# Designing a minibinder for methylated-DNA--protein-cysteine methyltransferase

The target is methylated-DNA--protein-cysteine methyltransferase from Lactobacillaceae.

Target sequence: MLQKQLTTPLGPVTVMSDGLSLMGLWFTDQKYYGSTLPKLTVISDRPIFTRVQMWLDAYFAGDQPAIDFPVRPQGTPFRQAVWQQLREIPYGTVLTYGQLATQLSEQLGHFVGGQAIGGAVGHNPISLVIPCHRVVASDGALTGYAGGLDRKRALLQLEGSLAAGYEQVPLD

Starting binder: MSERERRLRRLLRKIGGFLYMLADDLESDDYDDDDLADWYRDFEQVWSRFDREERRAYERWLKRQPEGRRWLEALRYLLDFARQ

In silico complex, binder last:
């Protein structure tokens, strides 16, 4: 397993890869930082890390860059199902935790609740690329983000999807 | 089997998938008390709609299922959490 620190306007990130796929992207001070980092990792520079830095630069410039590298998060079957649905949320849009729970309940054929969904969203090991910042409460409140609510607010503002009036709500 | 019993069994099968997913999550390295509380809040919304007889029937049904001991342990774990 390989890792490298990359830069963003919202702070440094650690990225993890097997040499081919993006498998982790964490803000260095976020909740659950390095949750899937194995005990033995090598600090290395590989083409995958250059592609991720280029994606980050374009994303923060306001572009909607395509993800042209494989993305392979590690996690439980439930968490993987949640993260796969997050990848379907288009740039500049949001879903509620309830909408996501409804979609997953239908897909999986059993009950899925919004609180457990919220937990899995918070455990997202690949910030930004798996767009967990695009999930909000039913009233538009941001409620939580592993990278902090200031970052979540900035990302939604960048994407043009922050609900009016919520930039003034004290969250966390 | 009555229509009430048939409807109850369909609903309880849906909870089985929930308990299966919970059992997998409990084994993750980064599982914490916030995760358990989140699972419990969702579980309680469904479980609270059943009376004591229905809950006991579900536990008996679980004991007869393949892998039902694992699901029953996850259920007991949530219920023990609730009593704290």
């Amino acid at each position: 397993m390989l890792q490298k620190q990359l830069t963003t306007p919202l702070g440094p990130v650690t990225v993890m890869s097997d040499g081919l796929s993006l498998m982790g992207l964490w803000f260095t001070d976020q909740k659950y930082y390095g949750s899937t980092l194995p005990k033995l990792t090598v600090i290395s520079d590989r083409p995958i890390f250059t592609r991720v830095q280029m994606w980050l630069d374009a994303y923060f410039a306001g572009d909607q860059p395509a993800i042209d590298f494989p993305v392979r998060p590690q996690g439980t079957p439930f968490r993987q199902a949640v993260w796969q649905q997050l990848r379907e949320i288009p740039y500049g849009t949001v879903l509620t935790y309830g909408q996501l729970a409804t979609q997953l309940s239908e897909q999986l054929g059993h009950f899925v609740g919004g609180q457990a969904i919220g937990g899995a969203v918070g455990h997202n090991p690949i910030s930004l690329v798996i767009p967990c910042h695009r999930v909000v409460a039913s009233d538009g409140a941001l409620t939580g983000y592993a990278g902090g609510l200031d970052r979540k607010r900035a990302l939604l503002q960048l994407e043009g999807s922050l609900a009016a009036g919520y930039e003034q709500v004290p969250l966390d | 089997m009555s229509e009430r019993e048939r409807r109850l069994r369909r609903l309880l099968r849906k909870i089985g998938g929930f308990l299966y997913m919970l059992a997998d999550d409990l084994e993750s390295d980064d599982y914490d008390d916030d995760d358990l509380a989140d699972w419990y809040r969702d579980f309680e919304q469904v479980w609270s709609r059943f009376d004591r007889e229905e809950r006991r029937a579900y536990e008996r049904w679980l004991k007869r299922q393949p892998e039902g001991r694992r699901w029953l342990e996850a259920l007991r774990y949530l219920l023990d959490f609730a009593r704290q």

All structures and binding effects here are computed predictions, not measurements.

## The contacts around the target's Arg79 and His123

Would the binder lose grip on the target with p.Asp35Glu? Yes, its predicted grip loosens, so the starting design stays. Asp35, in the binder's second helix, forms a salt bridge with the target's Arg79 and lies against its His123, making a hydrogen bond. Glutamate keeps the charge but reaches farther, which may spoil that fit; the variant cannot be placed reliably enough to tell.

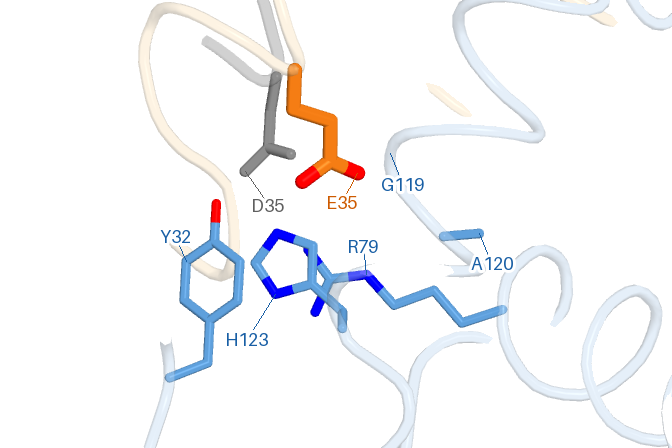
Here p.Asp35Glu is overlaid on the earlier pose, with the old side chain gray, the new one orange and target residues, including Arg79 and His123, blue. The close-ups each come from a single predicted structure, whose polar contacts are dashed; the text goes by what most predictions agree on, which may be fewer bonds.

Does p.Asp35Phe make a better binder than the starting design? No, it is predicted to bind worse and is dropped. Its placement is uncertain, but a phenyl ring can supply neither of aspartate's polar bonds.

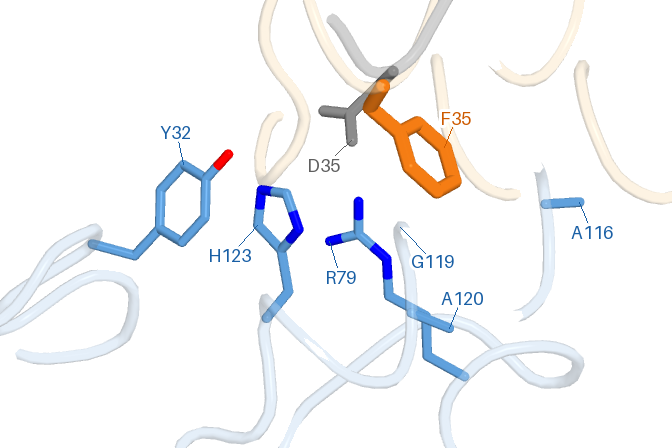
The p.Asp35Phe edit near the target's Tyr32, Arg79 and His123.

Say we put p.Asp25Glu into the first helix: gain, loss or no real change? A large predicted gain, making this the best design so far. Glu25 keeps aspartate's hydrogen bond and packing with the target's Thr76 and the salt bridge to its Arg79, and also reaches its Phe78. Extra length seems to suit this spot. Elsewhere, binder Asp30 gains a backbone hydrogen bond to Arg79, binder Asp32 settles against target Tyr32, and binder Trp39 parts from Phe78.

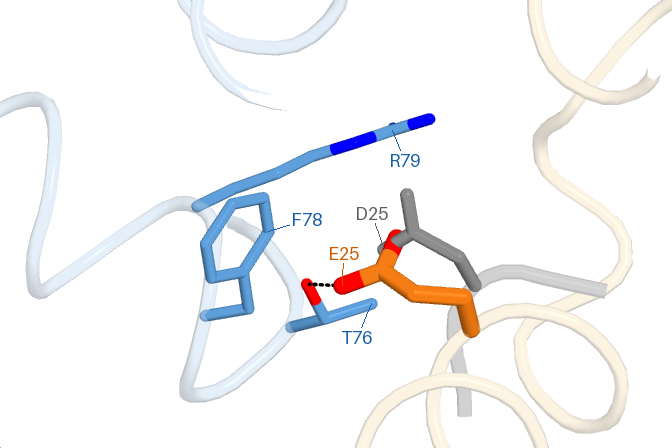
The p.Asp25Glu edit beside the target's Thr76, Phe78 and Arg79.

Does binding rise after p.Asp35Pro? No, it is predicted to fall sharply, and Asp35 stays. No dependable bound structure emerges, but proline removes the acidic group that faces the target's Arg79 and His123, and may also distort the helix.

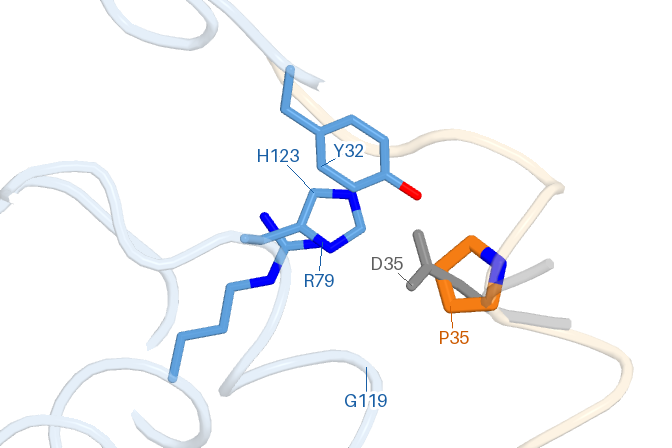
The p.Asp35Pro edit with the target's Arg79, Gly119 and His123.

## Along the two helices

What is the verdict on p.Lys14Asp together with p.Asp34Glu? Beneficial in the prediction, and both are carried forward. In the binder's first helix, Lys14 only rests against target Phe111, whereas Asp14 also accepts a hydrogen bond from its backbone. In the second, Glu34 preserves the salt bridge to target Lys31. Binder Phe18 and Asp32 lose their packing with target Phe111 and Tyr32, respectively. The new hydrogen bond plausibly helps, but this round cannot separate the edits.

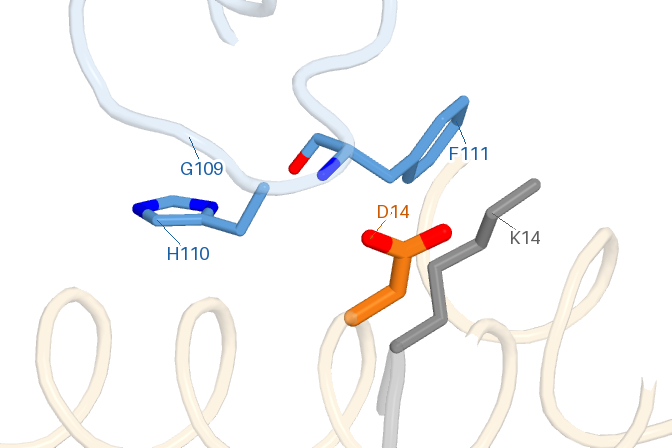
The p.Lys14Asp edit beside the target's Gly109, His110 and Phe111.

Would p.Asp42Leu loosen the binder's grip? Yes, the modelled grip is far weaker, and the edit is discarded. Asp42, in the second helix, nestles against the target's Phe111, Gly113 and Gln115 and hydrogen-bonds to the backbone of Gln115 and Ala116. Exposed amides near the start of a helix are natural partners for a carboxylate. Leucine cannot bond to them, a likely cause of the loss, though its own position is uncertain.

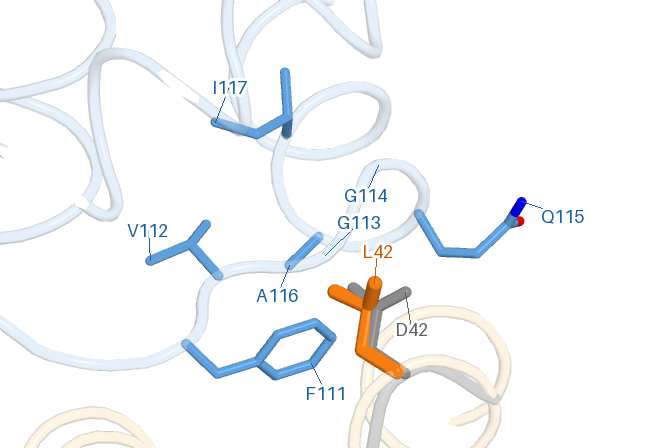
The p.Asp42Leu variant overlaid on the earlier pose, with the target's Phe111 through Ile117.

Does p.Asp24Ala improve on the best design so far? No, predicted binding is worse, so Asp24 remains. This first-helix residue only grazes the target's Thr76 and Pro77, and alanine grazes Thr76 alone. Such faint contacts do little to explain the result.

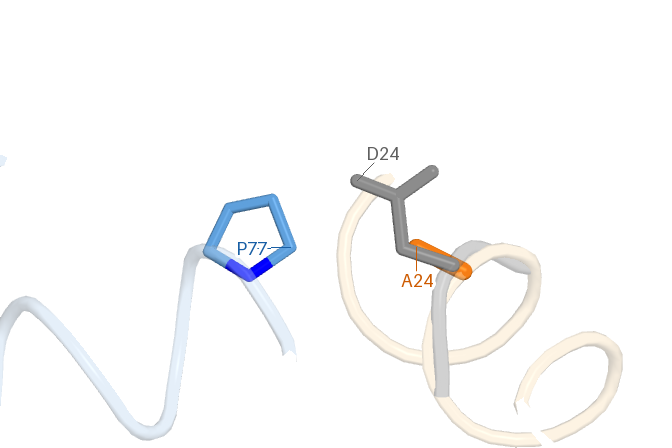
The p.Asp24Ala edit next to the target's Pro77.

Suppose the second helix carries p.Arg41Ile: gain, loss or neither? A computed gain, and the edit is kept. Arg41 merely brushes the target's Gln115, while isoleucine sits against it. A compact, branched side chain may offer glutamine a steadier surface than flexible arginine does.

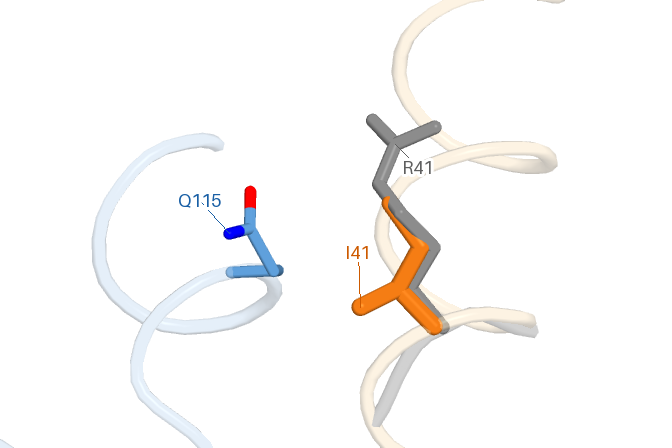
The p.Arg41Ile edit beside the target's Gln115.

Does binding rise with p.Asp14Lys and p.Asp24Leu together? No, it falls steeply in the prediction, and neither is kept. Lys14 gives up the backbone hydrogen bond and most of the contact with target Phe111. Asp24 rests on target Pro77 in the best design so far, but leucine finds no lasting partner. The binder's Asp30, Asp32 and Asp35 also lose hydrogen bonds, and gains elsewhere, including a salt bridge from Asp35 to target Arg79, apparently fail to compensate. Either edit, or both, could be responsible.

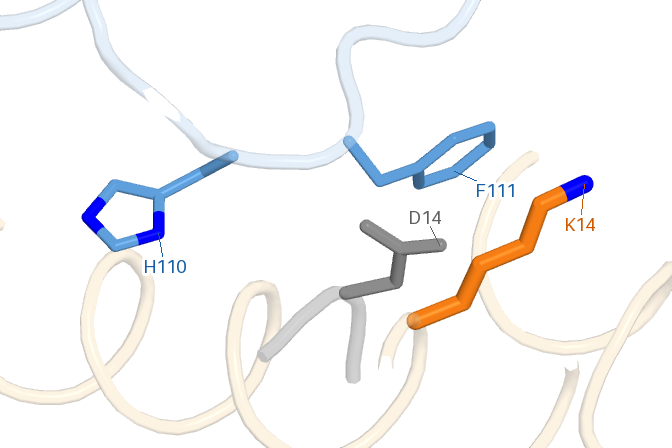
The p.Asp14Lys edit near the target's His110 and Phe111.

What is the verdict on p.Tyr20Arg? It is predicted to be beneficial and joins the best design so far. Tyr20, in the first helix, has no stable contact with the target, whereas arginine just reaches the target's His110. Binder Asp42 also regains packing against target Phe111. These small changes leave the cause unclear.

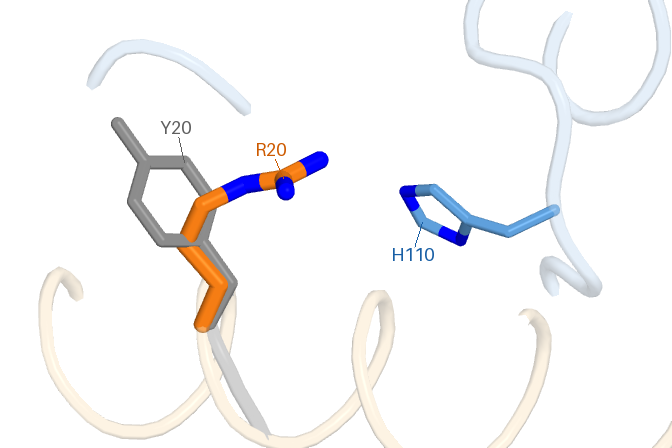
The p.Tyr20Arg edit with the target's His110.

Would the binder lose grip with p.Asp38Gly? No, its grip is expected to tighten, and the edit is carried forward. Asp38, in the second helix, leans on target Gln115, which glycine hardly meets. Binder Glu25 gains packing with target Arg79, while binder Asp42 loses it with target Phe111. The contacts give no clear explanation, though removing bulk or charge between the binder's Asp35 and Asp42 might ease the fit.

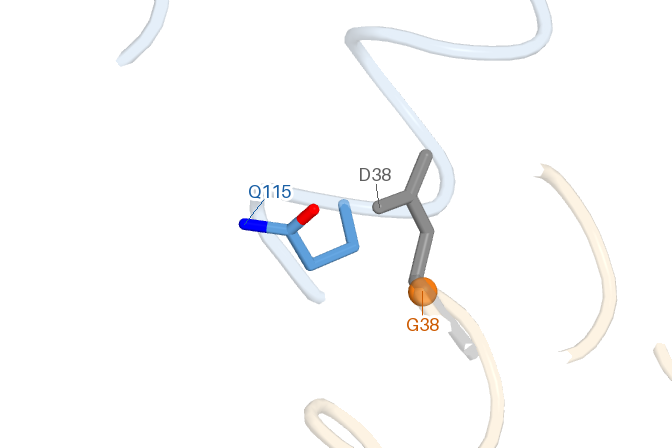
The p.Asp38Gly edit next to the target's Gln115.

Is the p.Gly17Asn variant a better binder than the best design so far? No, it is modelled as worse, and Gly17 stays. In the first helix, asparagine turns a glancing touch on target His110 into packing. Binder Arg13 also meets His110, and binder Asp24 meets target Thr76. The added contacts do not explain the loss, but they show that more contact need not improve a design.

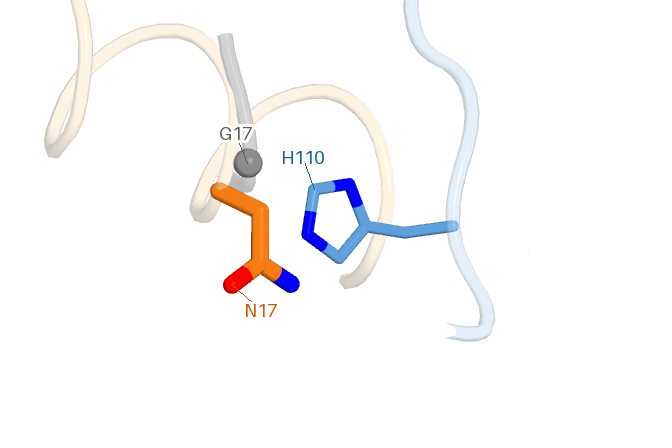
The p.Gly17Asn edit beside the target's His110.

## The binder's loop and its flanking helices

Say we introduce p.Asp30Phe into the loop: gain, loss or no real change? A predicted loss, so it is set aside. The binder's backbone still hydrogen-bonds to target Arg79, but the side chain trades its salt bridge with that arginine for packing against target Thr36. The charge pair appears to be worth more.

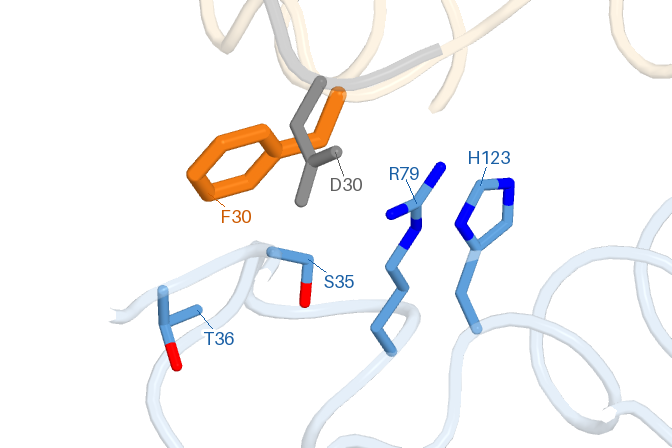
The p.Asp30Phe edit among the target's Ser35, Thr36, Arg79 and His123.

Does binding rise after p.Asp14Met combined with p.Asp24Leu? No, computed binding drops heavily, and both are rejected. Methionine loses the hydrogen bond to target Phe111 and only skims that residue, while leucine makes faint contact with target Thr76 and Pro77. Packing also shifts around Phe111, with binder Phe18 and Asp42 arriving and Gln45 leaving. Both edits replace an acid with a nonpolar group, and their effects cannot be separated here.

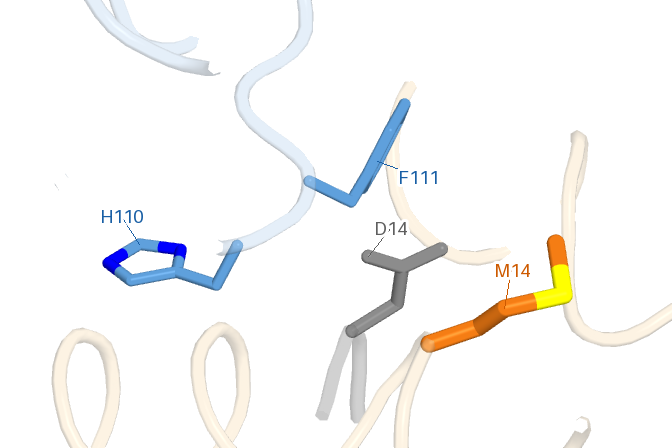
The p.Asp14Met edit near the target's His110 and Phe111.

What is the verdict on p.Trp39Ile? Detrimental to predicted binding, so Trp39 is retained. From the second helix, tryptophan presses against target Ala116, which isoleucine scarcely reaches. A large side chain may be needed to span the gap, and new packing of binder Asp14 on target His110 and binder Asp24 on target Thr76 seems insufficient to compensate.

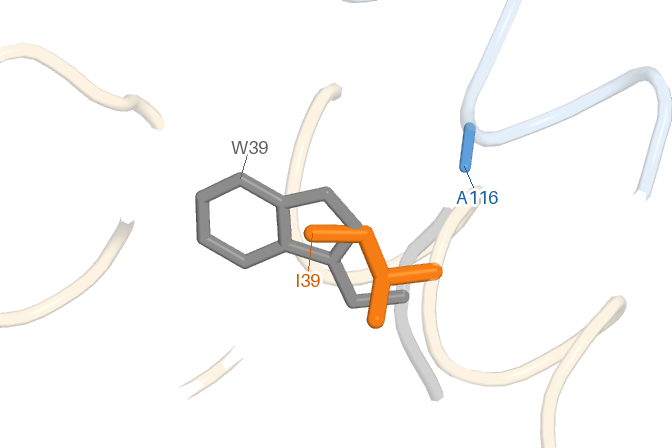
The p.Trp39Ile edit with the target's Ala116.

Would p.Asp32Ile cost the binder some grip? Yes, the modelled grip loosens, and the edit is dropped. The binder's Asp32, in the loop, both hydrogen-bonds to and lies against the target's Tyr32; isoleucine holds on to nothing. Binder Asp30 also loses its backbone bond to target Arg79. These polar links probably matter more than the packing gained by binder Phe18 and Met21.

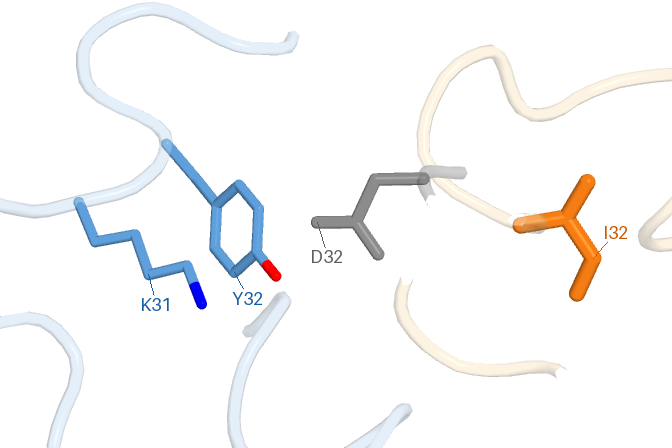
The p.Asp32Ile edit beside the target's Lys31 and Tyr32.

Does p.Asp14Leu alone beat the best design so far? No, it is predicted to bind far worse, and Asp14 stays. Leucine loses the backbone hydrogen bond to target Phe111 and nearly all contact with it. Binder Gln45 also leaves Phe111 as binder Asp42 meets it, and binder Glu25 loses packing with target Arg79. This round isolates position 14 and suggests that its hydrogen bond matters in the paired edits too.

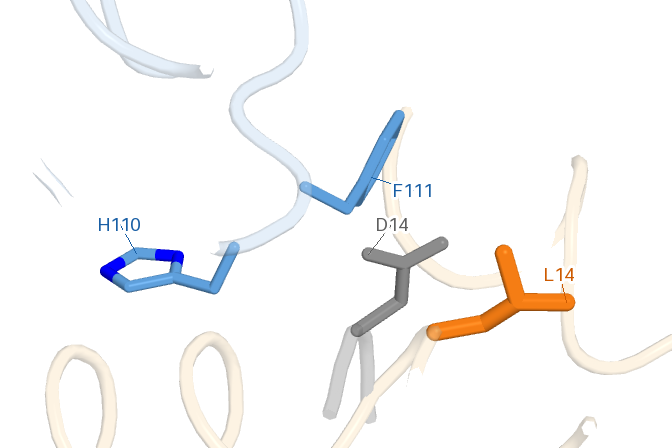
The p.Asp14Leu edit next to the target's His110 and Phe111.

## The whole interface

Which design comes out best overall? It carries p.Lys14Asp, p.Tyr20Arg, p.Asp25Glu, p.Asp34Glu, p.Asp38Gly and p.Arg41Ile. It is predicted to bind far better than the start, with a confidently modelled interface.

Its sequence: MSERERRLRRLLRDIGGFLRMLADELESDDYDDEDLAGWYIDFEQVWSRFDREERRAYERWLKRQPEGRRWLEALRYLLDFARQ

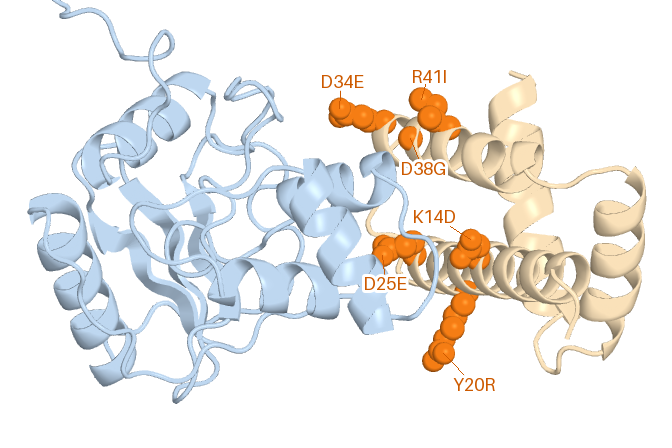
The final complex, with the target pale blue, the binder pale orange and side chains that differ from the start as orange spheres.

What does this target want from a binder? The predictions favor precisely placed acidic side chains. Binder Asp14 and Asp42 bond to the target's backbone, the former at Phe111 and the latter at Gln115 and Ala116, and leucine at either position is very costly. Binder Glu25 and Asp30 pair with target Arg79, while binder Asp32, Glu34 and Asp35 engage target Tyr32, Lys31 and His123, respectively. Length matters alongside charge: glutamate is strongly preferred at 25, but aspartate at 35.

Around those binder positions, the predictions favor bulky Trp39 against target Ala116, branched Ile41 against target Gln115, arginine at 20, aspartate at 24 and glycine at 17 and 38. They weigh against shrinking Trp39, putting proline at 35, or trading the acids at 14, 30, 32, 35 and 42 for nonpolar side chains.